# Fitting an antibody to a charged patch of gacX

How does an antibody hold a surface that water already serves well? This site on gacX, a Rho GTPase-activating protein from Dictyostelium discoideum, mixes positive and negative side chains with loop backbone and a few nonpolar groups. Any polar group that a binder covers gives up water and needs a partner in return.

Target sequence: STVEEVNIPLFLHNGFKYIIQHGLGIEGIFRIAGTKDKVKQLQMQLDKGENIDYDASKVDPVDLADLMKIYFRELPDCLLQSDQYDHFISLLTLDRLGQIQKLRELVSSLRPENREMLKQLIWFLGRIAVNSTTNKMSEENLGLVWGPNLLWKGGKAVSTTDMMELMAGAGKIKLIVTLLIEEQEHVF

Starting antibody Fv: VH: QVQLVQSGAEVKKPGASVKVSCKASGYTFTSYYMHWVRQAPGQGLEWMGWIGPSDSYYYYNEKFKGKATMTSDTSASTAYMELSSLRSDDTAVYYCARGYDDADAWFDYWGQGTTVTVSS VL: DIVMTQSPSTLSASVGDRVTITCKADETIDSYLAWYQQKPGKAPKLLISDASKLQSGVPSRFSGSGSGTEFTLTISSLQPDDFATYFCQQYNDYPWTFGQGTKLEIK

Computed backbone of the complex, before any changes:
Amino acid sequence: STVEEVNIPLFLHNGFKYIIQHGLGIEGIFRIAGTKDKVKQLQMQLDKGENIDYDASKVDPVDLADLMKIYFRELPDCLLQSDQYDHFISLLTLDRLGQIQKLRELVSSLRPENREMLKQLIWFLGRIAVNSTTNKMSEENLGLVWGPNLLWKGGKAVSTTDMMELMAGAGKIKLIVTLLIEEQEHVF
Amino acid sequence: QVQLVQSGAEVKKPGASVKVSCKASGYTFTSYYMHWVRQAPGQGLEWMGWIGPSDSYYYYNEKFKGKATMTSDTSASTAYMELSSLRSDDTAVYYCARGYDDADAWFDYWGQGTTVTVSS
Amino acid sequence: DIVMTQSPSTLSASVGDRVTITCKADETIDSYLAWYQQKPGKAPKLLISDASKLQSGVPSRFSGSGSGTEFTLTISSLQPDDFATYFCQQYNDYPWTFGQGTKLEIK
Repeated sequence: STVEEVNIPLFLHNGFKYIIQHGLGIEGIFRIAGTKDKVKQLQMQLDKGENIDYDASKVDPVDLADLMKIYFRELPDCLLQSDQYDHFISLLTLDRLGQIQKLRELVSSLRPENREMLKQLIWFLGRIAVNSTTNKMSEENLGLVWGPNLLWKGGKAVSTTDMMELMAGAGKIKLIVTLLIEEQEHVF
Repeated sequence: QVQLVQSGAEVKKPGASVKVSCKASGYTFTSYYMHWVRQAPGQGLEWMGWIGPSDSYYYYNEKFKGKATMTSDTSASTAYMELSSLRSDDTAVYYCARGYDDADAWFDYWGQGTTVTVSS
Repeated sequence: DIVMTQSPSTLSASVGDRVTITCKADETIDSYLAWYQQKPGKAPKLLISDASKLQSGVPSRFSGSGSGTEFTLTISSLQPDDFATYFCQQYNDYPWTFGQGTKLEIK
């Protein structure tokens, strides 16, 4: 392209590629936890600005999956933008066609860097869902796991230790993320 | 007050199956994960796996895949564990235990235990 | 599987004594360790999470310390109610594993 595009962080781009190569067959990927000290070590490398060569380090795709979720949870504001929370939740009152149209509008109104990151993440999640007979991670399962990592009320990151708050909102946010994965061709 | 009440003791012959129940009260059942832990006579504790807020959320210790099946009935706030093809070395006390989530797997409340005895 | 080894296997002590139980992991588990107390015929009771975080309702005479591969549970002044078997448990990596237990007996 002759126009400079908004890029996502290199660790995510390479991480998506690595999981597509090595992790599509892993049962429960993104649902099951990684090895906590190894995930912590990867996070420390990322925080220092170090490039991680996933192949050379033989990174467990489950550990990388956790690192990705942590990255999104620790953003200063959630990817779908917390000031849009009520707008996203309200689309659930519409029929399917209206939901898709409203979702397209909300996604197009995101900051460009958030919209591009969302587009690539949702494409990647779609790749996992295609393999759900093996990995057991359907669009709905991915929506449930990723929902709390992508959208919350308020400006502060959701604590990983406060599962009760996460589960209280998970059902509605699950449906929104599920719709993003299922209808990405119409939304992006 | 959080409480986990398990079904009563079972005596089974080899080859049979058994289903242990764990009824939860005093908290929102779907906000926590249920773990199963066994303790053979005179032995330590072995973690068997967990089941989360729905049947789509589970993880089995590889040692117990094919042996144990964990399910839940959220309308009854009850978790179940079924053991199949019982052998004498399946004789143990089986506990349900509440975990905060899949990553913070320290168990703050436990059921009273269900003794399963497998004998010829 | 991460192997958790406790020492001693049995400890005899008197009321008022300071007792220490050690738990060693065969690979690093950072601070992802819990301690449990189990009395005969009863379910385990959580005492400590994250190596040192005392749980609500647990007497302050119990404390935990350590990180990496070596951890300790300390009872600063043993009480009659403290006779039990104590287990450590790691939750760094699947499967979650327990130590073999330390039985604390009164002299």

Residues are numbered sequentially along each chain. Binder residues are marked heavy-chain or light-chain, and all others belong to the target. Every complex described here is a computed model, and every outcome is predicted from such models rather than measured. Each trial is compared with the reference, the best design up to that point.

## Trial 1: light-chain Y32D

Q: The starting design has no reliably placed complex, so the contacts of light-chain Y32, in CDR-L1, are unknown. What happens when aspartate replaces it?

A: The substitution is disfavored by the calculation, and the start remains the reference. The variant cannot be placed reliably either, so no contact explains the result.

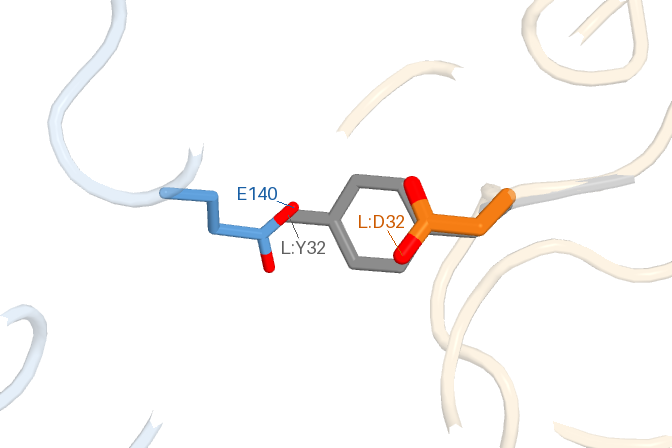
Light-chain Y32D is shown with the old binder laid onto the new pose, the old side chain in gray, the new one in orange and target E140 in blue. Here and below, any dashes link polar atoms that lie close in one sampled model; the text goes by what most predictions agree on, which may be fewer bonds.

## Trial 2: heavy-chain Y58D

Q: Heavy-chain Y58, in CDR-H2, likewise has no known partner. How does the same exchange of tyrosine for aspartate fare here?

A: It comes out far ahead in the prediction and becomes the reference. The complex now has a defined arrangement, although heavy-chain D58 makes no consistent target contact in it. Added negative charge may suit a site bearing R31 and K136, but that is an inference.

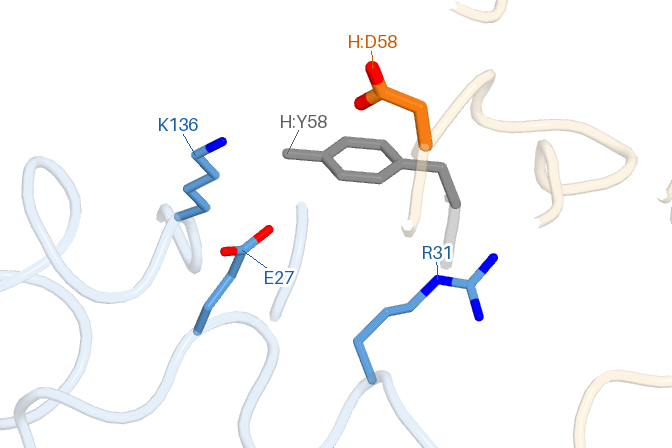
Heavy-chain Y58D is shown with target E27, R31 and K136.

## Trial 3: light-chain D30P

Q: Light-chain D30, in CDR-L1, forms a salt bridge with K40. What does proline do in its place?

A: The calculation strongly disfavors it, and the reference stands. The model no longer settles on a position for the binder. Proline removes the charge and restricts the backbone, and either effect could be responsible.

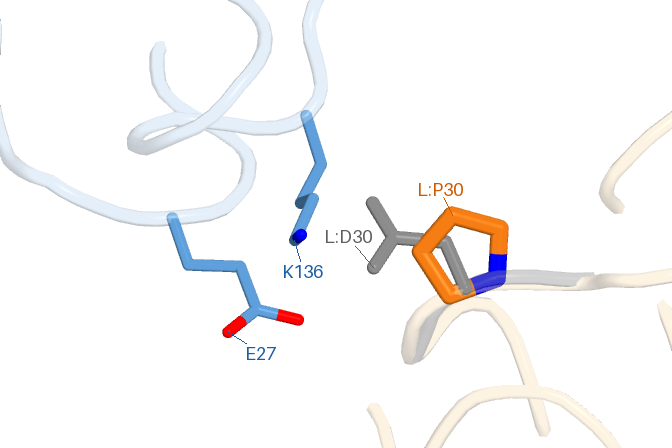
Light-chain D30P is shown with target E27 and K136, the old binder laid onto the new pose.

## Trial 4: heavy-chain D102I

Q: In CDR-H3, heavy-chain D102 hydrogen-bonds to the backbone of A33. How does isoleucine compare?

A: It falls far behind in the prediction and is dropped. No dependable pose remains. An isoleucine side chain cannot hydrogen-bond, so it probably leaves the target backbone without a partner. Even a nonpolar residue such as A33 presents polar backbone atoms.

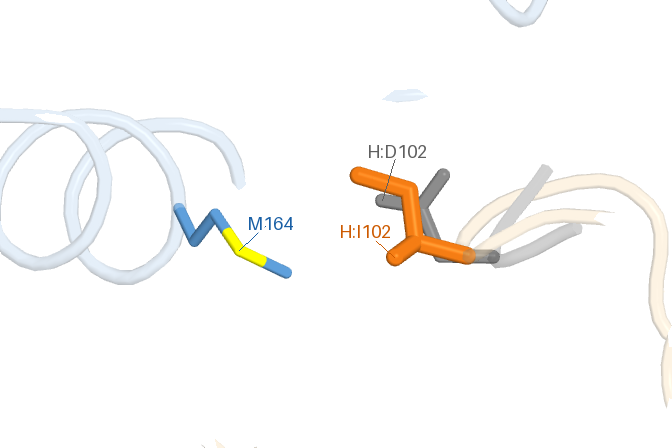
Heavy-chain D102I is shown with target M164, the old binder overlaid on the new pose.

## Trial 5: heavy-chain D55Y

Q: Heavy-chain D55, in CDR-H2, makes a salt bridge with R31 and rests against L144. What follows from a tyrosine here?

A: This variant is strongly disfavored by the calculation, leaving the reference unchanged. Its placement on the target is uncertain. Losing the charge pair with R31 is a likely cost, and the bulky ring may add to it.

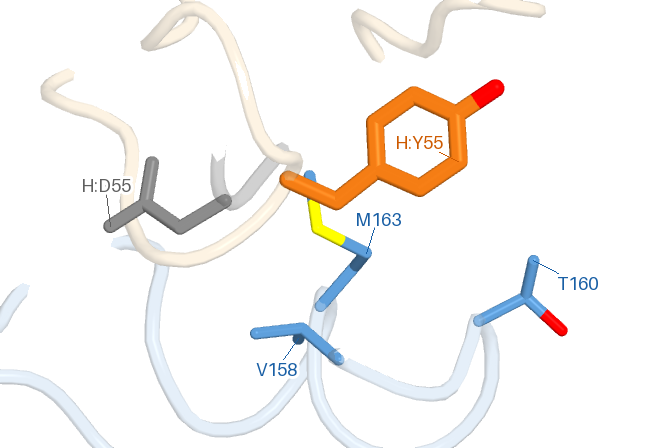
Heavy-chain D55Y is shown with target V158, T160 and M163, the old binder laid onto the new pose.

## Trial 6: light-chain N92H

Q: Light-chain N92, in CDR-L3, hydrogen-bonds to the backbone of K36 and D37 and to the D37 side chain, lying against that residue. Its own backbone also bonds to that of K36. What if it becomes histidine?

A: The design comes out far behind in the prediction and is set aside. It yields no trustworthy pose. Histidine can also hydrogen-bond, but its larger ring probably cannot reproduce the geometry of the compact amide.

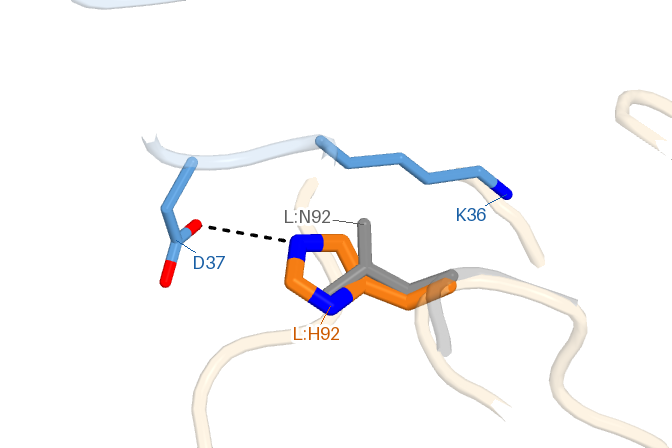
Light-chain N92H is shown with target K36 and D37, the old binder overlaid on the new pose.

## Trial 7: heavy-chain G52D

Q: Heavy-chain G52, in CDR-H2, only grazes R31. What is the effect of aspartate at this position?

A: The substitution is favored by the calculation and joins the reference. Heavy-chain D52 forms a salt bridge with R31, the likely source of the gain, since arginine's broad charged group can engage neighboring carboxylates together.

The surroundings shift too. Heavy-chain Y57 trades its hydrogen bond to the G28 backbone for one to the K136 backbone and settles against M137 and N141. Heavy-chain W50 leaves R31, and heavy-chain D55 leaves L144.

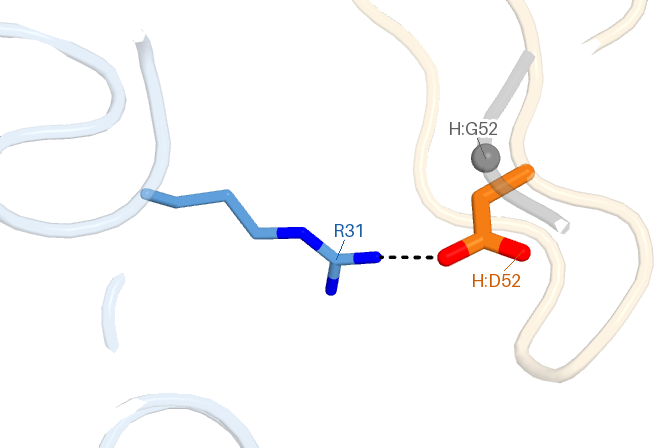
Heavy-chain G52D is shown with target R31.

## Trial 8: light-chain Y32E and D93E

Q: Light-chain Y32 lies against K36, while light-chain D93, in CDR-L3, touches and hydrogen-bonds to T35. What happens when both become glutamate?

A: The pair comes out behind in the prediction, and neither is kept. Light-chain E32 stays against K36 and adds a salt bridge, light-chain E93 preserves the T35 contacts, and light-chain T28 meets D37. However, K36 loses its hydrogen bonds to the backbones of heavy-chain A103 and light-chain Y91 and N92. The new charge pair may not repay that loss, though neither substitution can be blamed alone.

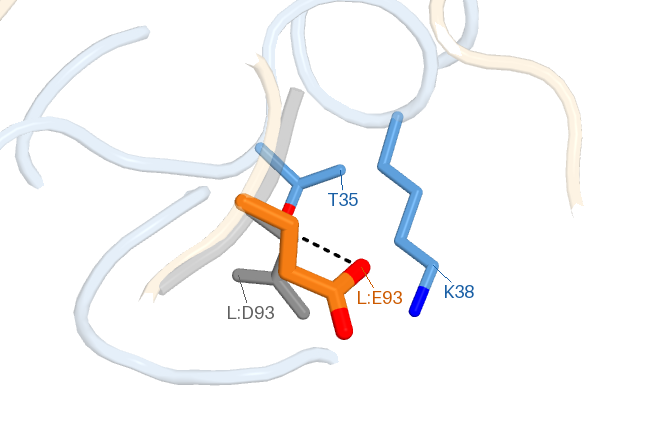
Light-chain D93E is shown with target T35 and K38.

## Trial 9: heavy-chain A103M, light-chain Y32W and D93A

Q: Heavy-chain A103, in CDR-H3, hydrogen-bonds to K36 through its backbone. Light-chain Y32 also touches K36, and light-chain D93 bonds to T35. How do methionine, tryptophan and alanine, respectively, compare?

A: The prediction is about level, so the reference stays. Heavy-chain M103 lies against K36 without the backbone bond, light-chain W32 covers K36 and D37, and light-chain A93 touches T35 without bonding to it. Heavy-chain D102 gains contacts with A33 and K36, while heavy-chain Y57 returns to G28 from K136, M137 and N141. Gains and losses may simply cancel.

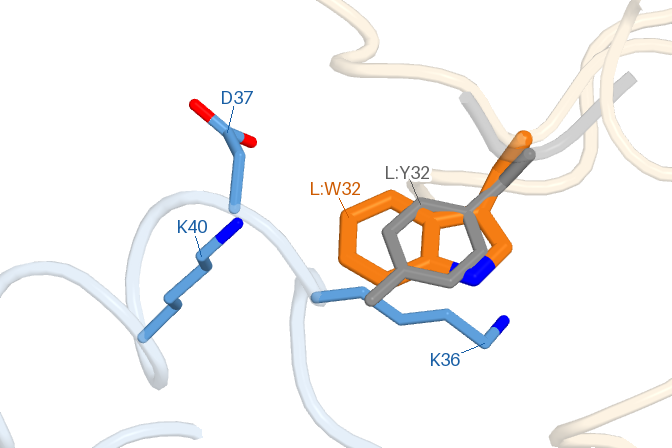
Light-chain Y32W is shown with target K36, D37 and K40.

## Trial 10: heavy-chain Y33Q and light-chain Y91N

Q: Heavy-chain Y33, in CDR-H1, brushes R31, and light-chain Y91, in CDR-L3, bonds to K36 through its backbone. What if they become glutamine and asparagine?

A: The calculation disfavors the combination, and it is discarded. Both positions keep their contacts. Elsewhere, heavy-chain W50 and D52 close in on R31, but heavy-chain Y57 loses its K136 hydrogen bond and N141 contact, and heavy-chain Y59 leaves E27. One or both of the replaced rings may help position the surrounding loops.

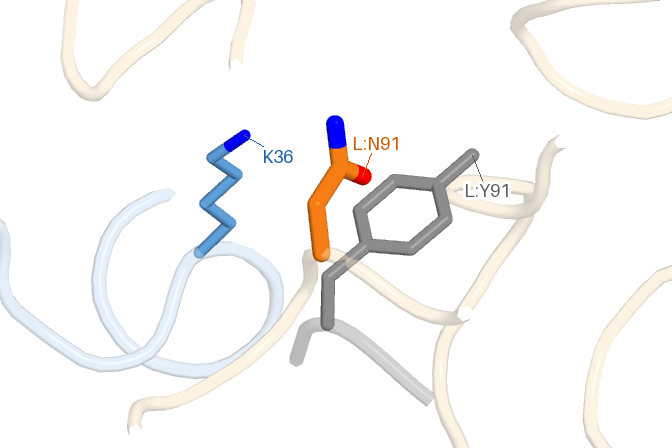
Light-chain Y91N is shown with target K36.

## Trial 11: heavy-chain A103Y, light-chain T28N and D93S

Q: Heavy-chain A103 offers its backbone to K36, light-chain T28 in CDR-L1 skims D37, and light-chain D93 bonds to T35. What comes of tyrosine, asparagine and serine, respectively?

A: This design comes out ahead in the prediction, and all three substitutions enter the reference. Heavy-chain Y103 keeps the backbone bond while resting against K36. Light-chain N28 touches and hydrogen-bonds to D37, and light-chain S93 preserves the T35 contacts. Heavy-chain D102 also settles against I32 and A33 and bonds to K36 through its backbone. Adding contact while preserving hydrogen bonds plausibly explains the gain, but the credit belongs to the set.

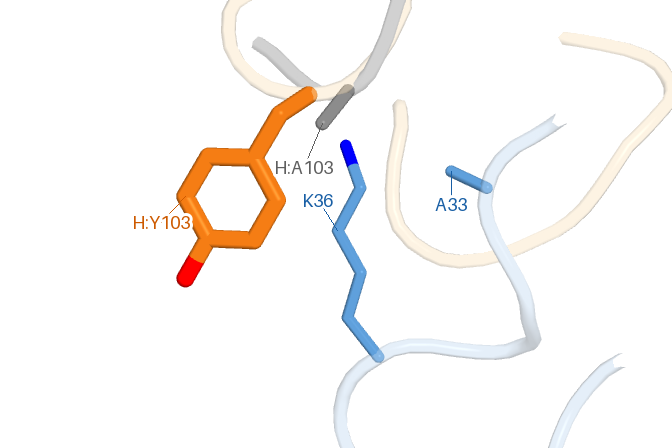
Heavy-chain A103Y is shown with target A33 and K36.

## Trial 12: light-chain Y94I

Q: Light-chain Y94, in CDR-L3, sits against the nonpolar I32 and A33. How does isoleucine fare there?

A: The calculation finds little difference, and the reference keeps its tyrosine. Light-chain I94 scarcely reaches either residue. Heavy-chain Y103 gains contact with A33 and a hydrogen bond to D66 but loses its backbone bond to K36, and contacts with I32 and D37 loosen elsewhere. The rearrangement may offset the missing ring.

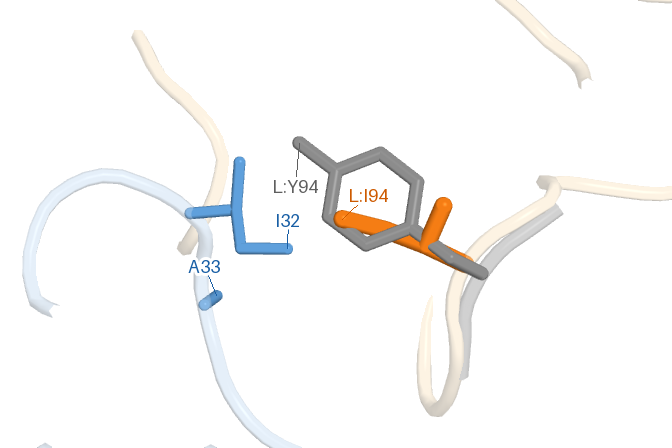
Light-chain Y94I is shown with target I32 and A33.

## Trial 13: heavy-chain D55A

Q: Heavy-chain D55 now shares R31 with heavy-chain D52, each forming a salt bridge. What happens when the former becomes alanine?

A: The variant comes out behind in the prediction and is not kept. Heavy-chain A55 only grazes R31 and L144. Heavy-chain Y33 gains a hydrogen bond to R31 and heavy-chain Y103 one to D66, while heavy-chain Y57 loses its bond to K136. Since both a small and a large uncharged replacement are disfavored, the carboxylate itself probably matters.

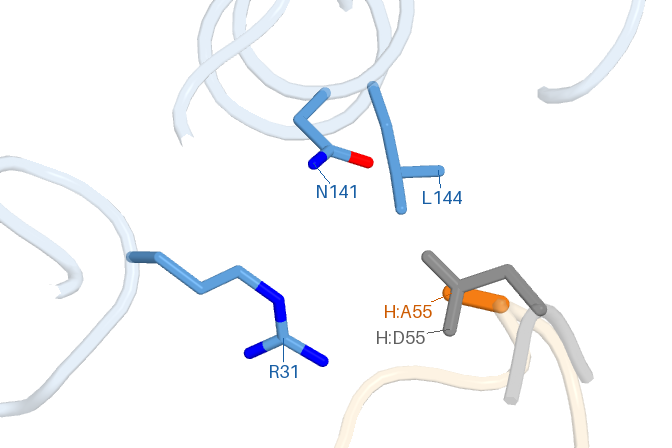
Heavy-chain D55A is shown with target R31, N141 and L144.

## Trial 14: light-chain W96Y

Q: Light-chain W96, in CDR-L3, makes only glancing contact with K36. What does tyrosine change?

A: It is disfavored by the calculation, so tryptophan stays. Light-chain Y96 has no persistent target contact. Heavy-chain Y33 and W50 gain contacts with R31, and heavy-chain T28 with M167. Meanwhile, light-chain Y32 and S93 lose their hydrogen bonds to K40 and T35, and heavy-chain Y59 leaves E27. Such scattered changes suggest that the tryptophan supports the shape of the binding surface.

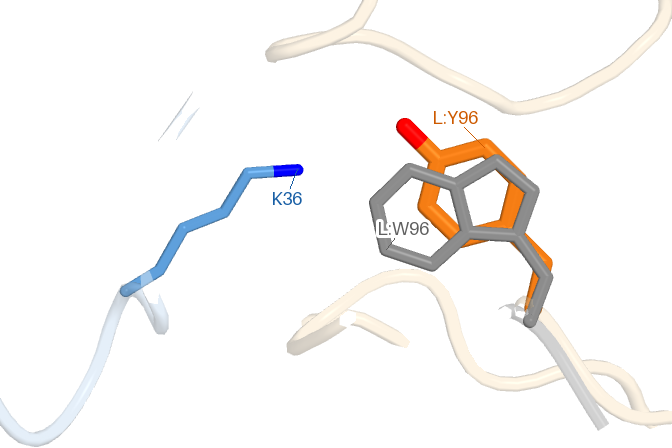
Light-chain W96Y is shown with target K36.

## The resulting design

The best design is that of trial 11, carrying heavy-chain G52D, Y58D and A103Y with light-chain T28N and D93S. It comes out far ahead of the start in the prediction, and its interface is modelled with confidence.

Final sequence: VH: QVQLVQSGAEVKKPGASVKVSCKASGYTFTSYYMHWVRQAPGQGLEWMGWIDPSDSYDYYNEKFKGKATMTSDTSASTAYMELSSLRSDDTAVYYCARGYDDYDAWFDYWGQGTTVTVSS VL: DIVMTQSPSTLSASVGDRVTITCKADENIDSYLAWYQQKPGKAPKLLISDASKLQSGVPSRFSGSGSGTEFTLTISSLQPDDFATYFCQQYNSYPWTFGQGTKLEIK

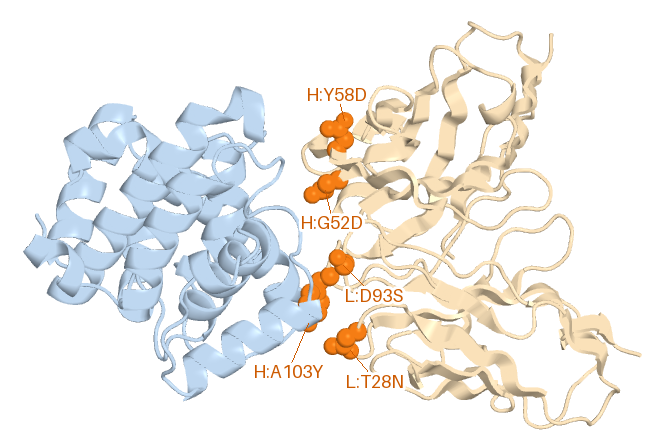
The whole final complex is shown with the target in pale blue, the binder in pale orange and the side chains that differ from the start as orange spheres.

## What this target asks of a binder

The predictions favor carboxylates facing the target's positive charges: heavy-chain D52 and D55 at R31, light-chain D30 at K40, and heavy-chain D58, which pairs with K136 in the final model. Heavy-chain K65, in the framework, supplies the opposite pairing with E27, though no trial tests it.

From A33 to D37, they favor well-placed hydrogen bonds from compact polar residues, especially heavy-chain D102 and light-chain N92, accompanied by light-chain N28 and S93. K36 is held by binder backbone and flanked by the aromatic heavy-chain Y103 and light-chain Y32. Further tyrosines cover the nonpolar spots, with heavy-chain Y57 at M137 and heavy-chain Y59 and light-chain Y94 at I32, although the last position tolerates isoleucine.

The calculations argue against removing the acids that meet R31, K40 and A33, putting histidine at light-chain 92, or gaining a salt bridge to K36 at the expense of its backbone hydrogen bonds. They also counsel caution with aromatic residues such as light-chain W96, which can matter while hardly touching the target.